Q: The target is a Burkholderia protein, the transcriptional regulatory component of a sensory transduction system.

Target sequence: MEASGHVREPMITRNESTGRTNDTPPSLSNITISELFNYSYKRRFLIANSIDFDPKTGKLHIASSPDAIPLTSLSARLLSIFCTFPGNIIDRDIIMEILWASRGMIVTDNTLTKAISHLRIKLNVANKDIKFISTLNRIGYIFVADVTPID

Starting binder: SVEEALREVAAQLEAVRRSGGRAPITLDLPLDWTDEDLEPFAVAAYYVAIILGLSRRVRRRFRREFRRARRRVRRARRR

Folding the sequences together gives this model.
């Protein structure tokens, strides 16, 4: 008689090779404090194997254009959150805590909805054919494009 | 340093997860920190909350304690 197996973790987890995962979420024991520190310092990302995102400059670069696509500070911070946890469902209040509560500000759900809409527009300037952000109604958002950190 | 403070908070948040929300959250931040220290600290701590799957109630406790600690740091800077 086989003992009852452990319950599987949620199906939506970060994928190591593509930035989207369907396995278990990372545990804190698998992430060093140095890695958390680097994430909080707005590291660079390659999105969809084509879009170079530098949160420090707030700009997107693509090989087909010499001109950068500028982001607002808010859009760059929001994109940094998504690129840090690609393929993971991030609920609305977590995003709001990171973007505004961390700075002592209180905002409404509509404020986040507008920020998401603005970021979608900017990403689609870089590539109109890619879906970047999926909305999960009443829950939150998930970044569905591939992401690779750049050091 | 910010990294040392992050280790302490991560340990506290992990203890909160293990206890089902009962363990305390205590934030004694260095009074010589600036906003350039405070924001990355808060962002990293919320990243820990995502990794640990902490409830909204626990995240609100952390937010309240962080706001309290930040006020103490900012008040110390005005002196």
């Amino acid at each position: 008689m086989e003992a009852s197996g452990h319950v599987r973790e949620p199906m939506i987890t970060r994928n190591e090779s593509t930035g989207r995962t369907n396995d278990t979420p990372p545990s804190l024991s698998n992430i060093t404090i140095s890695e958390l520190f680097n994430y909080s310092y707005k590291r660079r990302f390659l999105i969809a194997n084509s879009i170079d995102f530098d949160p420090k400059t707030g700009k997107l670069h693509i090989a087909s254009s010499p001109d950068a696509i500028p982001l607002t500070s808010l859009s760059a911070r929001l994109l940094s959150i998504f690129c840090t946890f690609p393929g993971n469902i991030i609920d609305r209040d977590i995003i709001m805590e990171i973007l505004w509560a961390s700075r002592g500000m209180i905002v409404t759900d509509n404020t986040l909805t507008k920020a998401i809409s603005h970021l979608r527009i900017k990403l689609n300037v870089a590539n109109k054919d890619i879906k970047f952000i999926s909305t999960l109604n009443r829950i939150g958002y998930i970044f569905v494009a591939d992401v690779t950190p750049i050091d | 340093s910010v990294e040392e403070a992050l280790r302490e908070v991560a340990a506290q948040l992990e203890a909160v997860r293990r206890s089902g929300g009962r363990a305390p959250i205590t934030l004694d931040l260095p009074l010589d920190w600036t906003d350039e220290d405070l924001e990355p600290f808060a962002v990293a701590a919320y990243y820990v909350a995502i990794i640990l799957g902490l409830s909204r109630r626990v995240r609100r406790r952390f937010r309240r304690e962080f706001r309290r600690a930040r006020r103490r740091v900012r008040r110390a800077r005005r002196r």

All structures and binding outcomes here are computed predictions, not laboratory measurements.

The first round is V43T/I50A. Binder Val43 rests on target Ile98, and binder Ile50 on Phe85 and Ile94. Is the variant predicted to bind less well than the start?

A: No, better, so it becomes the reference. Both new residues only graze the target, but the binder shifts: its Tyr46 reaches target Ala101 and Ser102, and its Tyr47 hydrogen-bonds to the backbone of Ile81. Less bulk may let this helix settle differently, though neither swap can be credited alone.

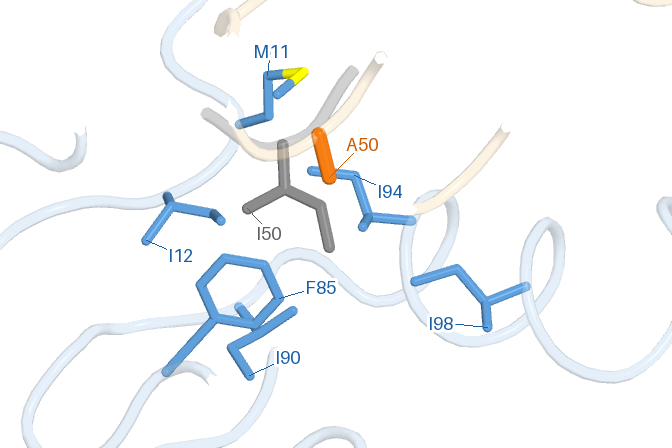
I50A near target Phe85, Ile94 and Ile98, with the old side chain gray, the new one orange and target residues blue. Dashes in these pictures mark polar contacts in a single prediction; the text counts only contacts that most of the models share.

Q: In D32S/L54I, binder Asp32 has no steady contact and Leu54 brushes target Met11. Does predicted affinity rise or fall?

A: It falls sharply, with no reliable placement on the target. The contacts don't explain this; the binder's own loops may be disturbed.

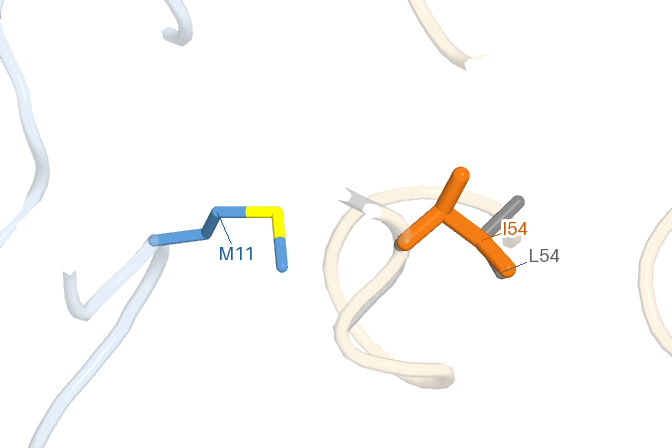
L54I beside target Met11.

Q: With P40D/S55P, binder Pro40 skims target Ser40, and binder Ser55 lies against Glu9. Stronger or weaker in the model?

A: Much weaker, and the binding position is uncertain. Removing one proline and adding another could alter the backbone's shape.

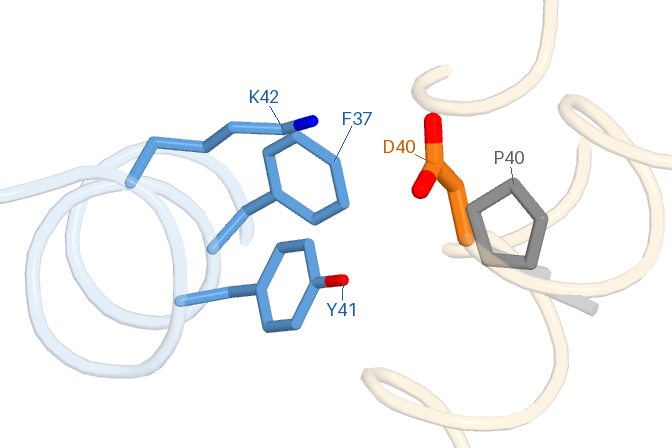
P40D with target Phe37, Tyr41 and Lys42.

Q: A23G/P40D pairs that same swap at Pro40 with one at binder Ala23, which has no lasting target contact. Is predicted binding better or worse?

A: Far better, and this is the new reference. Gly23 makes no steady contact and Asp40 only brushes target Phe37 and Tyr41, but binder Thr43 and Tyr47 now pack against Tyr41, and Leu6 against Ile33. Tyr47 loses its backbone hydrogen bond. Either swap could be responsible, but the result suggests S55P caused the previous round's drop.

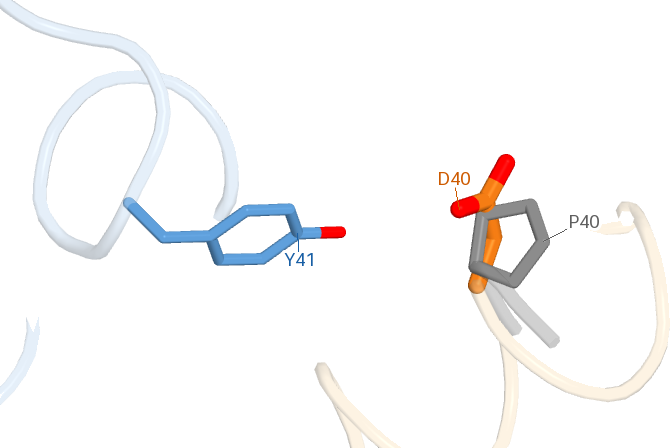
P40D beside target Tyr41.

Q: For A44V/A50K, binder Ala44 lightly touches target Phe37 and Tyr41, and Ala50 grazes Ile12, Phe85 and Ile94. Is binding likely to improve, suffer or hold?

A: It is predicted to suffer badly, with no dependable pose. Lysine would put a charge in a greasy patch, and valine may crowd the aromatic rings.

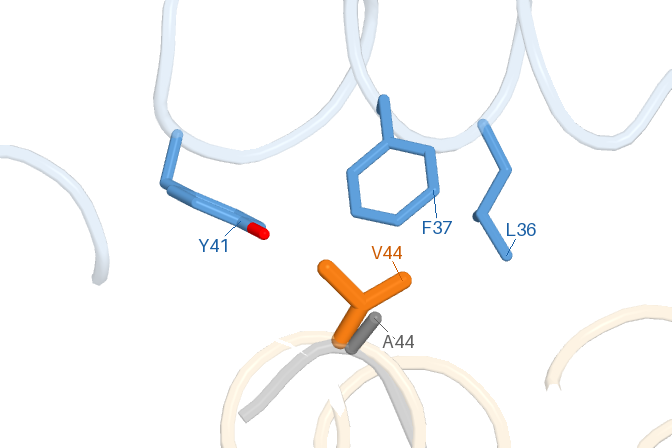
A44V laid onto the reference pose, near target Leu36, Phe37 and Tyr41.

Q: In S55I/R63I, binder Ser55 now has no steady partner, while Arg63 lies on target Ala101. Is this predicted to bind less well than the reference?

A: Yes, far less well, without a convincing pose. Isoleucine may suit the loop poorly at 55, or lack arginine's reach and charge at 63.

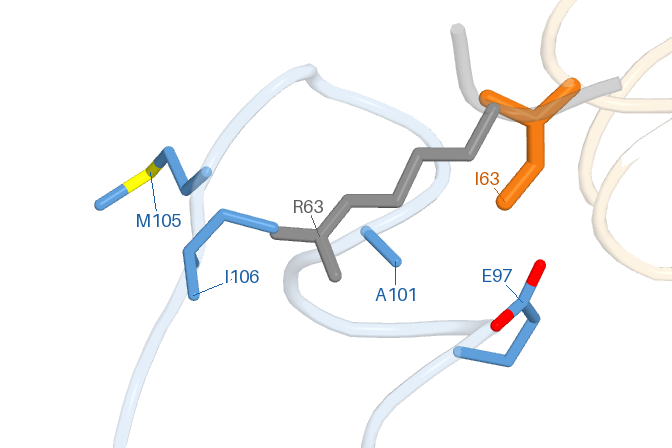
R63I with target Glu97, Ala101, Met105 and Ile106.

Q: A42T/R63M changes binder Ala42, packed against target Ser102, and Arg63 again. Is computed affinity gained or lost?

A: Much is lost. Met63 packs on target Glu97 and Ala101, but Thr42 only grazes Ser102 and Arg103. The binder shifts, and its Leu6 and Arg7 leave Ile33. Threonine may be too bulky here, or the positive charge near Glu97 may be missed.

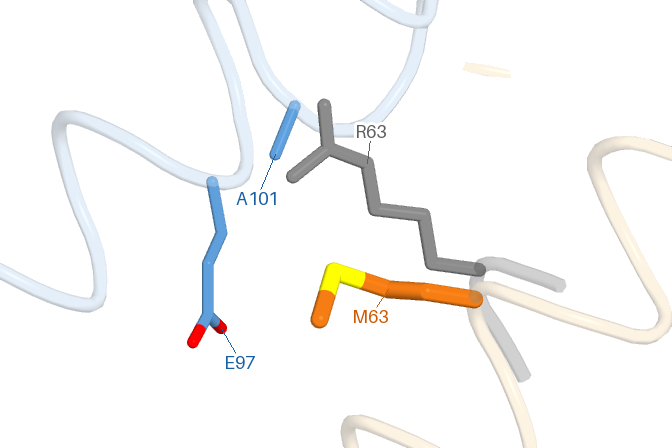
R63M near target Glu97 and Ala101, with the old binder laid onto the new pose.

Q: In Y47A/F66L, binder Tyr47 nestles among target Ser40, Tyr41, Ile81, Thr84, Phe85 and Ile98, while Phe66 brushes Ala101 and Ser102. Stronger or weaker, as predicted?

A: Far weaker, with no trustworthy pose. Alanine would leave the tyrosine's pocket largely empty, the likeliest cause, although F66L may contribute.

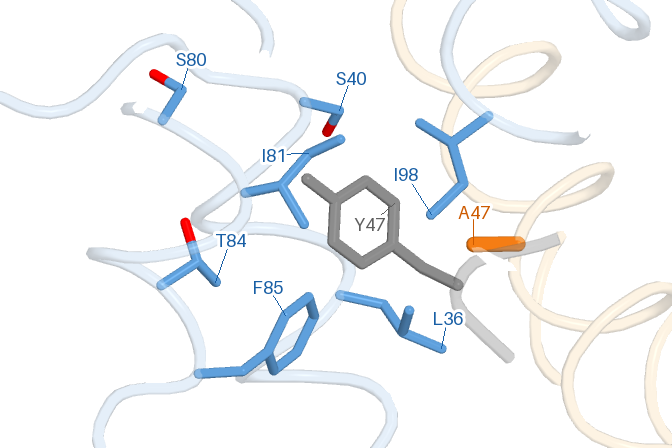
Y47A amid target Ile81, Thr84, Phe85 and Ile98.

Q: V48D/L52S replaces binder Val48, on target Leu28 and Leu36, and Leu52, also on Leu28. Is modelled binding better or worse?

A: Much worse, and the binder finds no clear position. Polar side chains probably cannot cover these leucines, and burying aspartate's charge is costly.

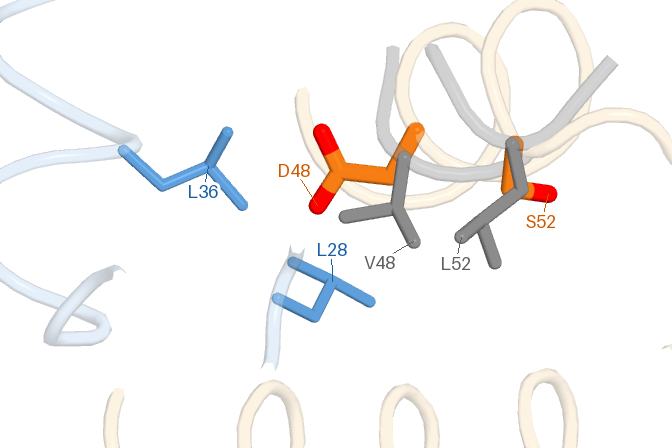
V48D/L52S laid onto the reference pose, by target Leu28 and Leu36.

Q: E3P/L52H changes that same Leu52, plus binder Glu3, which skims target Ser34. Does the prediction improve, worsen or hold?

A: It worsens greatly, leaving the pose uncertain. Histidine is another polar replacement facing target Leu28, which fits a need for hydrophobic packing, but proline could also disturb the first helix.

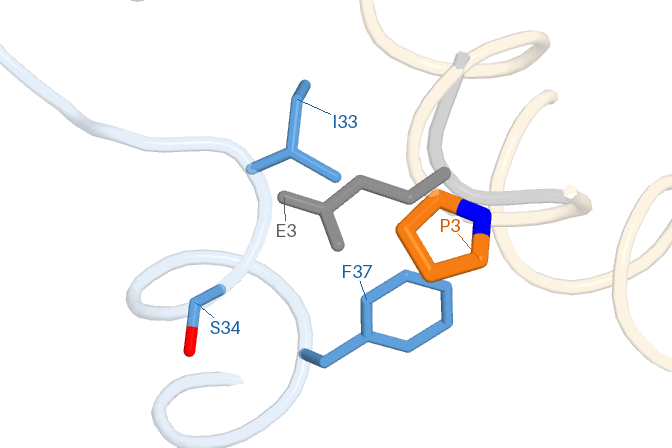
E3P laid onto the reference pose, near target Ile33, Ser34 and Phe37.

Q: Y47F/R59F alters binder Tyr47 in its pocket and Arg59, which salt-bridges target Asp93 and Glu97 and packs on Ile94. Is it expected to bind less well?

A: Yes, by a wide margin, with no reliable pose. The ring at 47 remains, but its hydroxyl and the salt bridges from 59 cannot. Either loss might matter.

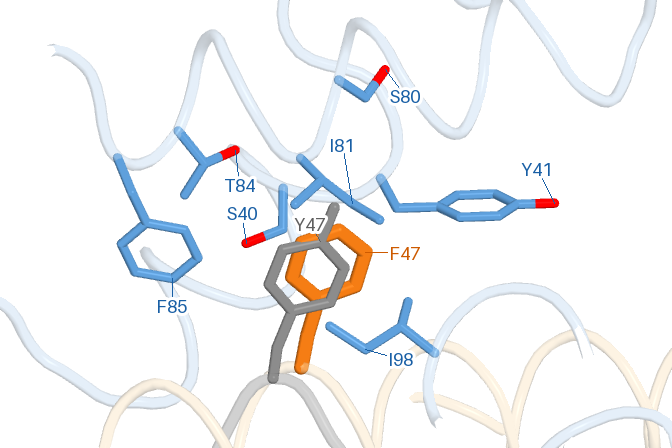
Y47F amid target Tyr41, Ile81, Thr84, Phe85 and Ile98.

Q: In E39R/A50L, binder Glu39 salt-bridges target Arg103, and Ala50 sits lightly by Phe85 and Ile94. Does predicted affinity rise or fall?

A: It falls steeply, and no pose is convincing. Arginine at 39 probably repels Arg103, and leucine may restore the bulk shed at 50 in the first round.

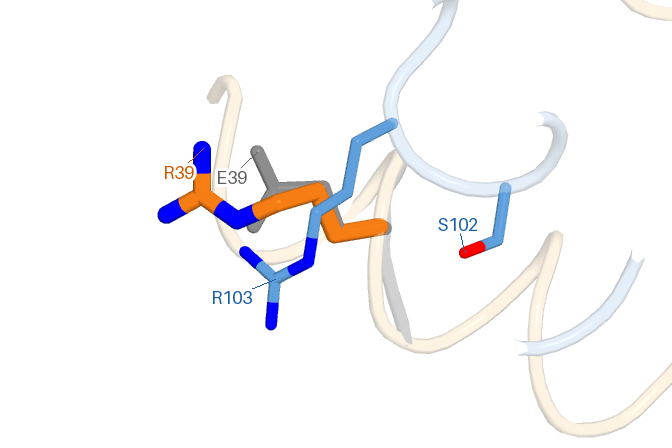
E39R laid onto the reference pose, beside target Ser102 and Arg103.

Q: For R7I/V48I, binder Arg7 rests on target Ile33, and Val48 on Leu28 and Leu36. Stronger or weaker in the model?

A: Much weaker. The binder shifts, neither isoleucine keeps a steady contact, and binder Leu6 leaves target Ile33. Hydrophobicity alone seems insufficient; length and shape probably matter too.

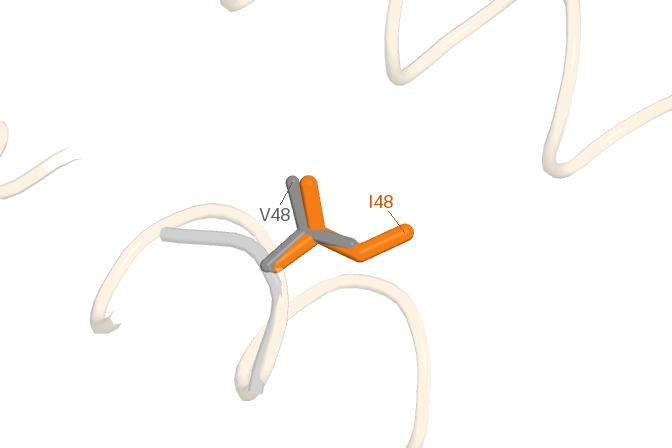
V48I with the old binder laid onto the new pose and no target residue close enough to draw.

Q: In A10W/T43K, binder Ala10 grazes target Leu28, while Thr43 packs on Tyr41 and hydrogen-bonds to Ser102. Better or worse, as computed?

A: Far worse, with no settled placement. Either large side chain could crowd the interface, and lysine brings positive charge near target Arg77.

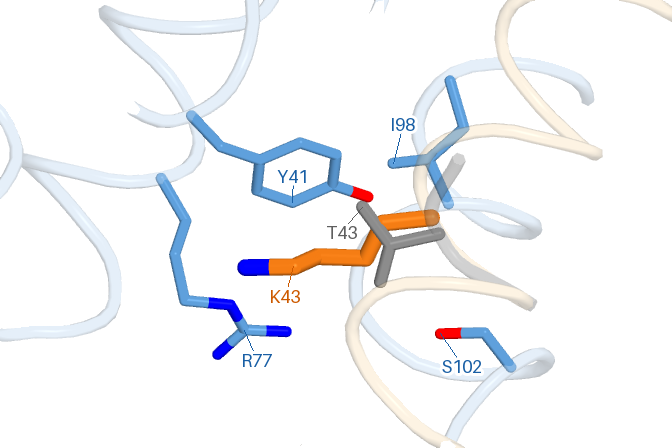
T43K with target Tyr41, Arg77, Ile98 and Ser102.

Q: E39W/A44I changes binder Glu39, paired with target Arg103, and Ala44, lightly touching Phe37 and Tyr41. Is binding likely to improve, suffer or hold?

A: It is predicted to suffer greatly, despite new packing. Trp39 meets target Arg77, Ile98, Leu99 and Arg103, and Ile44 meets Leu36 and Phe37. But the salt bridge is gone, binder Ala42 and Thr43 lose their contacts with Ser102, and Tyr46 leaves Ala101. The added bulk may prop the helix away.

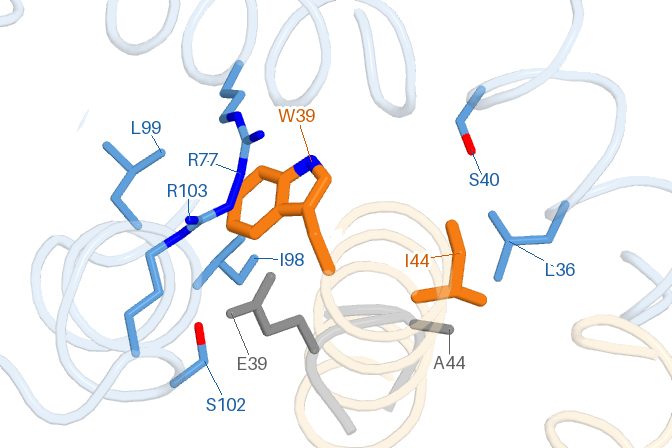
E39W/A44I with target Leu36, Arg77, Ile98, Leu99 and Arg103.

Q: With E3D/A10L, binder Glu3 skims target Ser34 and Ala10 skims Leu28. Is this predicted to bind less well than the reference?

A: No, better, and both swaps are kept. Asp3 brushes target Phe37, and Leu10 still only grazes Leu28. Binder Phe66 now packs on Ser102, while Thr43 loses its hydrogen bond there. These contacts don't clearly explain the gain.

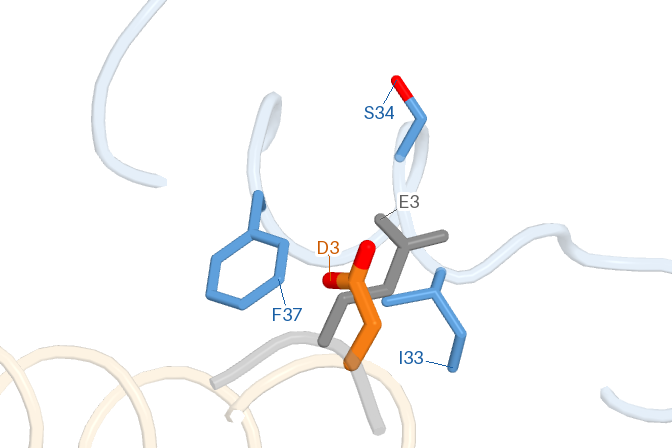
E3D near target Ile33, Ser34 and Phe37.

Q: Which design is best overall?

A: That one, carrying E3D/A10L/A23G/P40D/V43T/I50A. It is predicted to bind far better than the start, with a confidently modelled interface.

Final binder: SVDEALREVLAQLEAVRRSGGRGPITLDLPLDWTDEDLEDFATAAYYVAAILGLSRRVRRRFRREFRRARRRVRRARRR

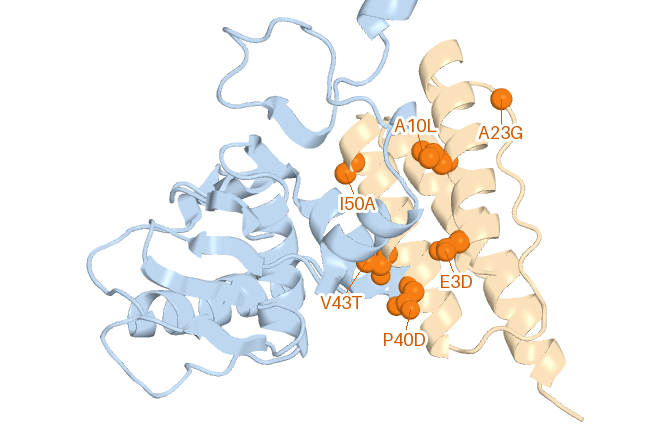
The final complex, with the target pale blue, the binder pale orange and side chains that differ from the start as orange spheres.

Q: What does this target want from a binder?

A: Swaps came in pairs, so individual roles are inferred. The predictions favor a hydrophobic center on the binder's second helix. Tyr47 fills the pocket of target Ile81, Thr84, Phe85 and Ile98, hydrogen-bonding to Ile81's backbone in the final model. Tyr46 covers target Ile98, Ala101 and Ser102, while binder Val48, Ile51 and Leu52 cover target Leu28 and Leu36. From the first helix, Leu6 and Arg7 rest on target Phe37 and Ile33.

Around that center, they favor complementary charges: binder Glu39 against target Arg103, and binder Arg56 and Arg59 against the acidic patch of Asp93 and Glu97, with Arg63 lying nearby on Ala101. Binder positions 42, 43, 44 and 50 fare best with small side chains.

The predictions argue against bulk at those positions, polar residues at 48 and 52, giving up Tyr47 or the salt bridges, and disturbing the loop at 54 and 55.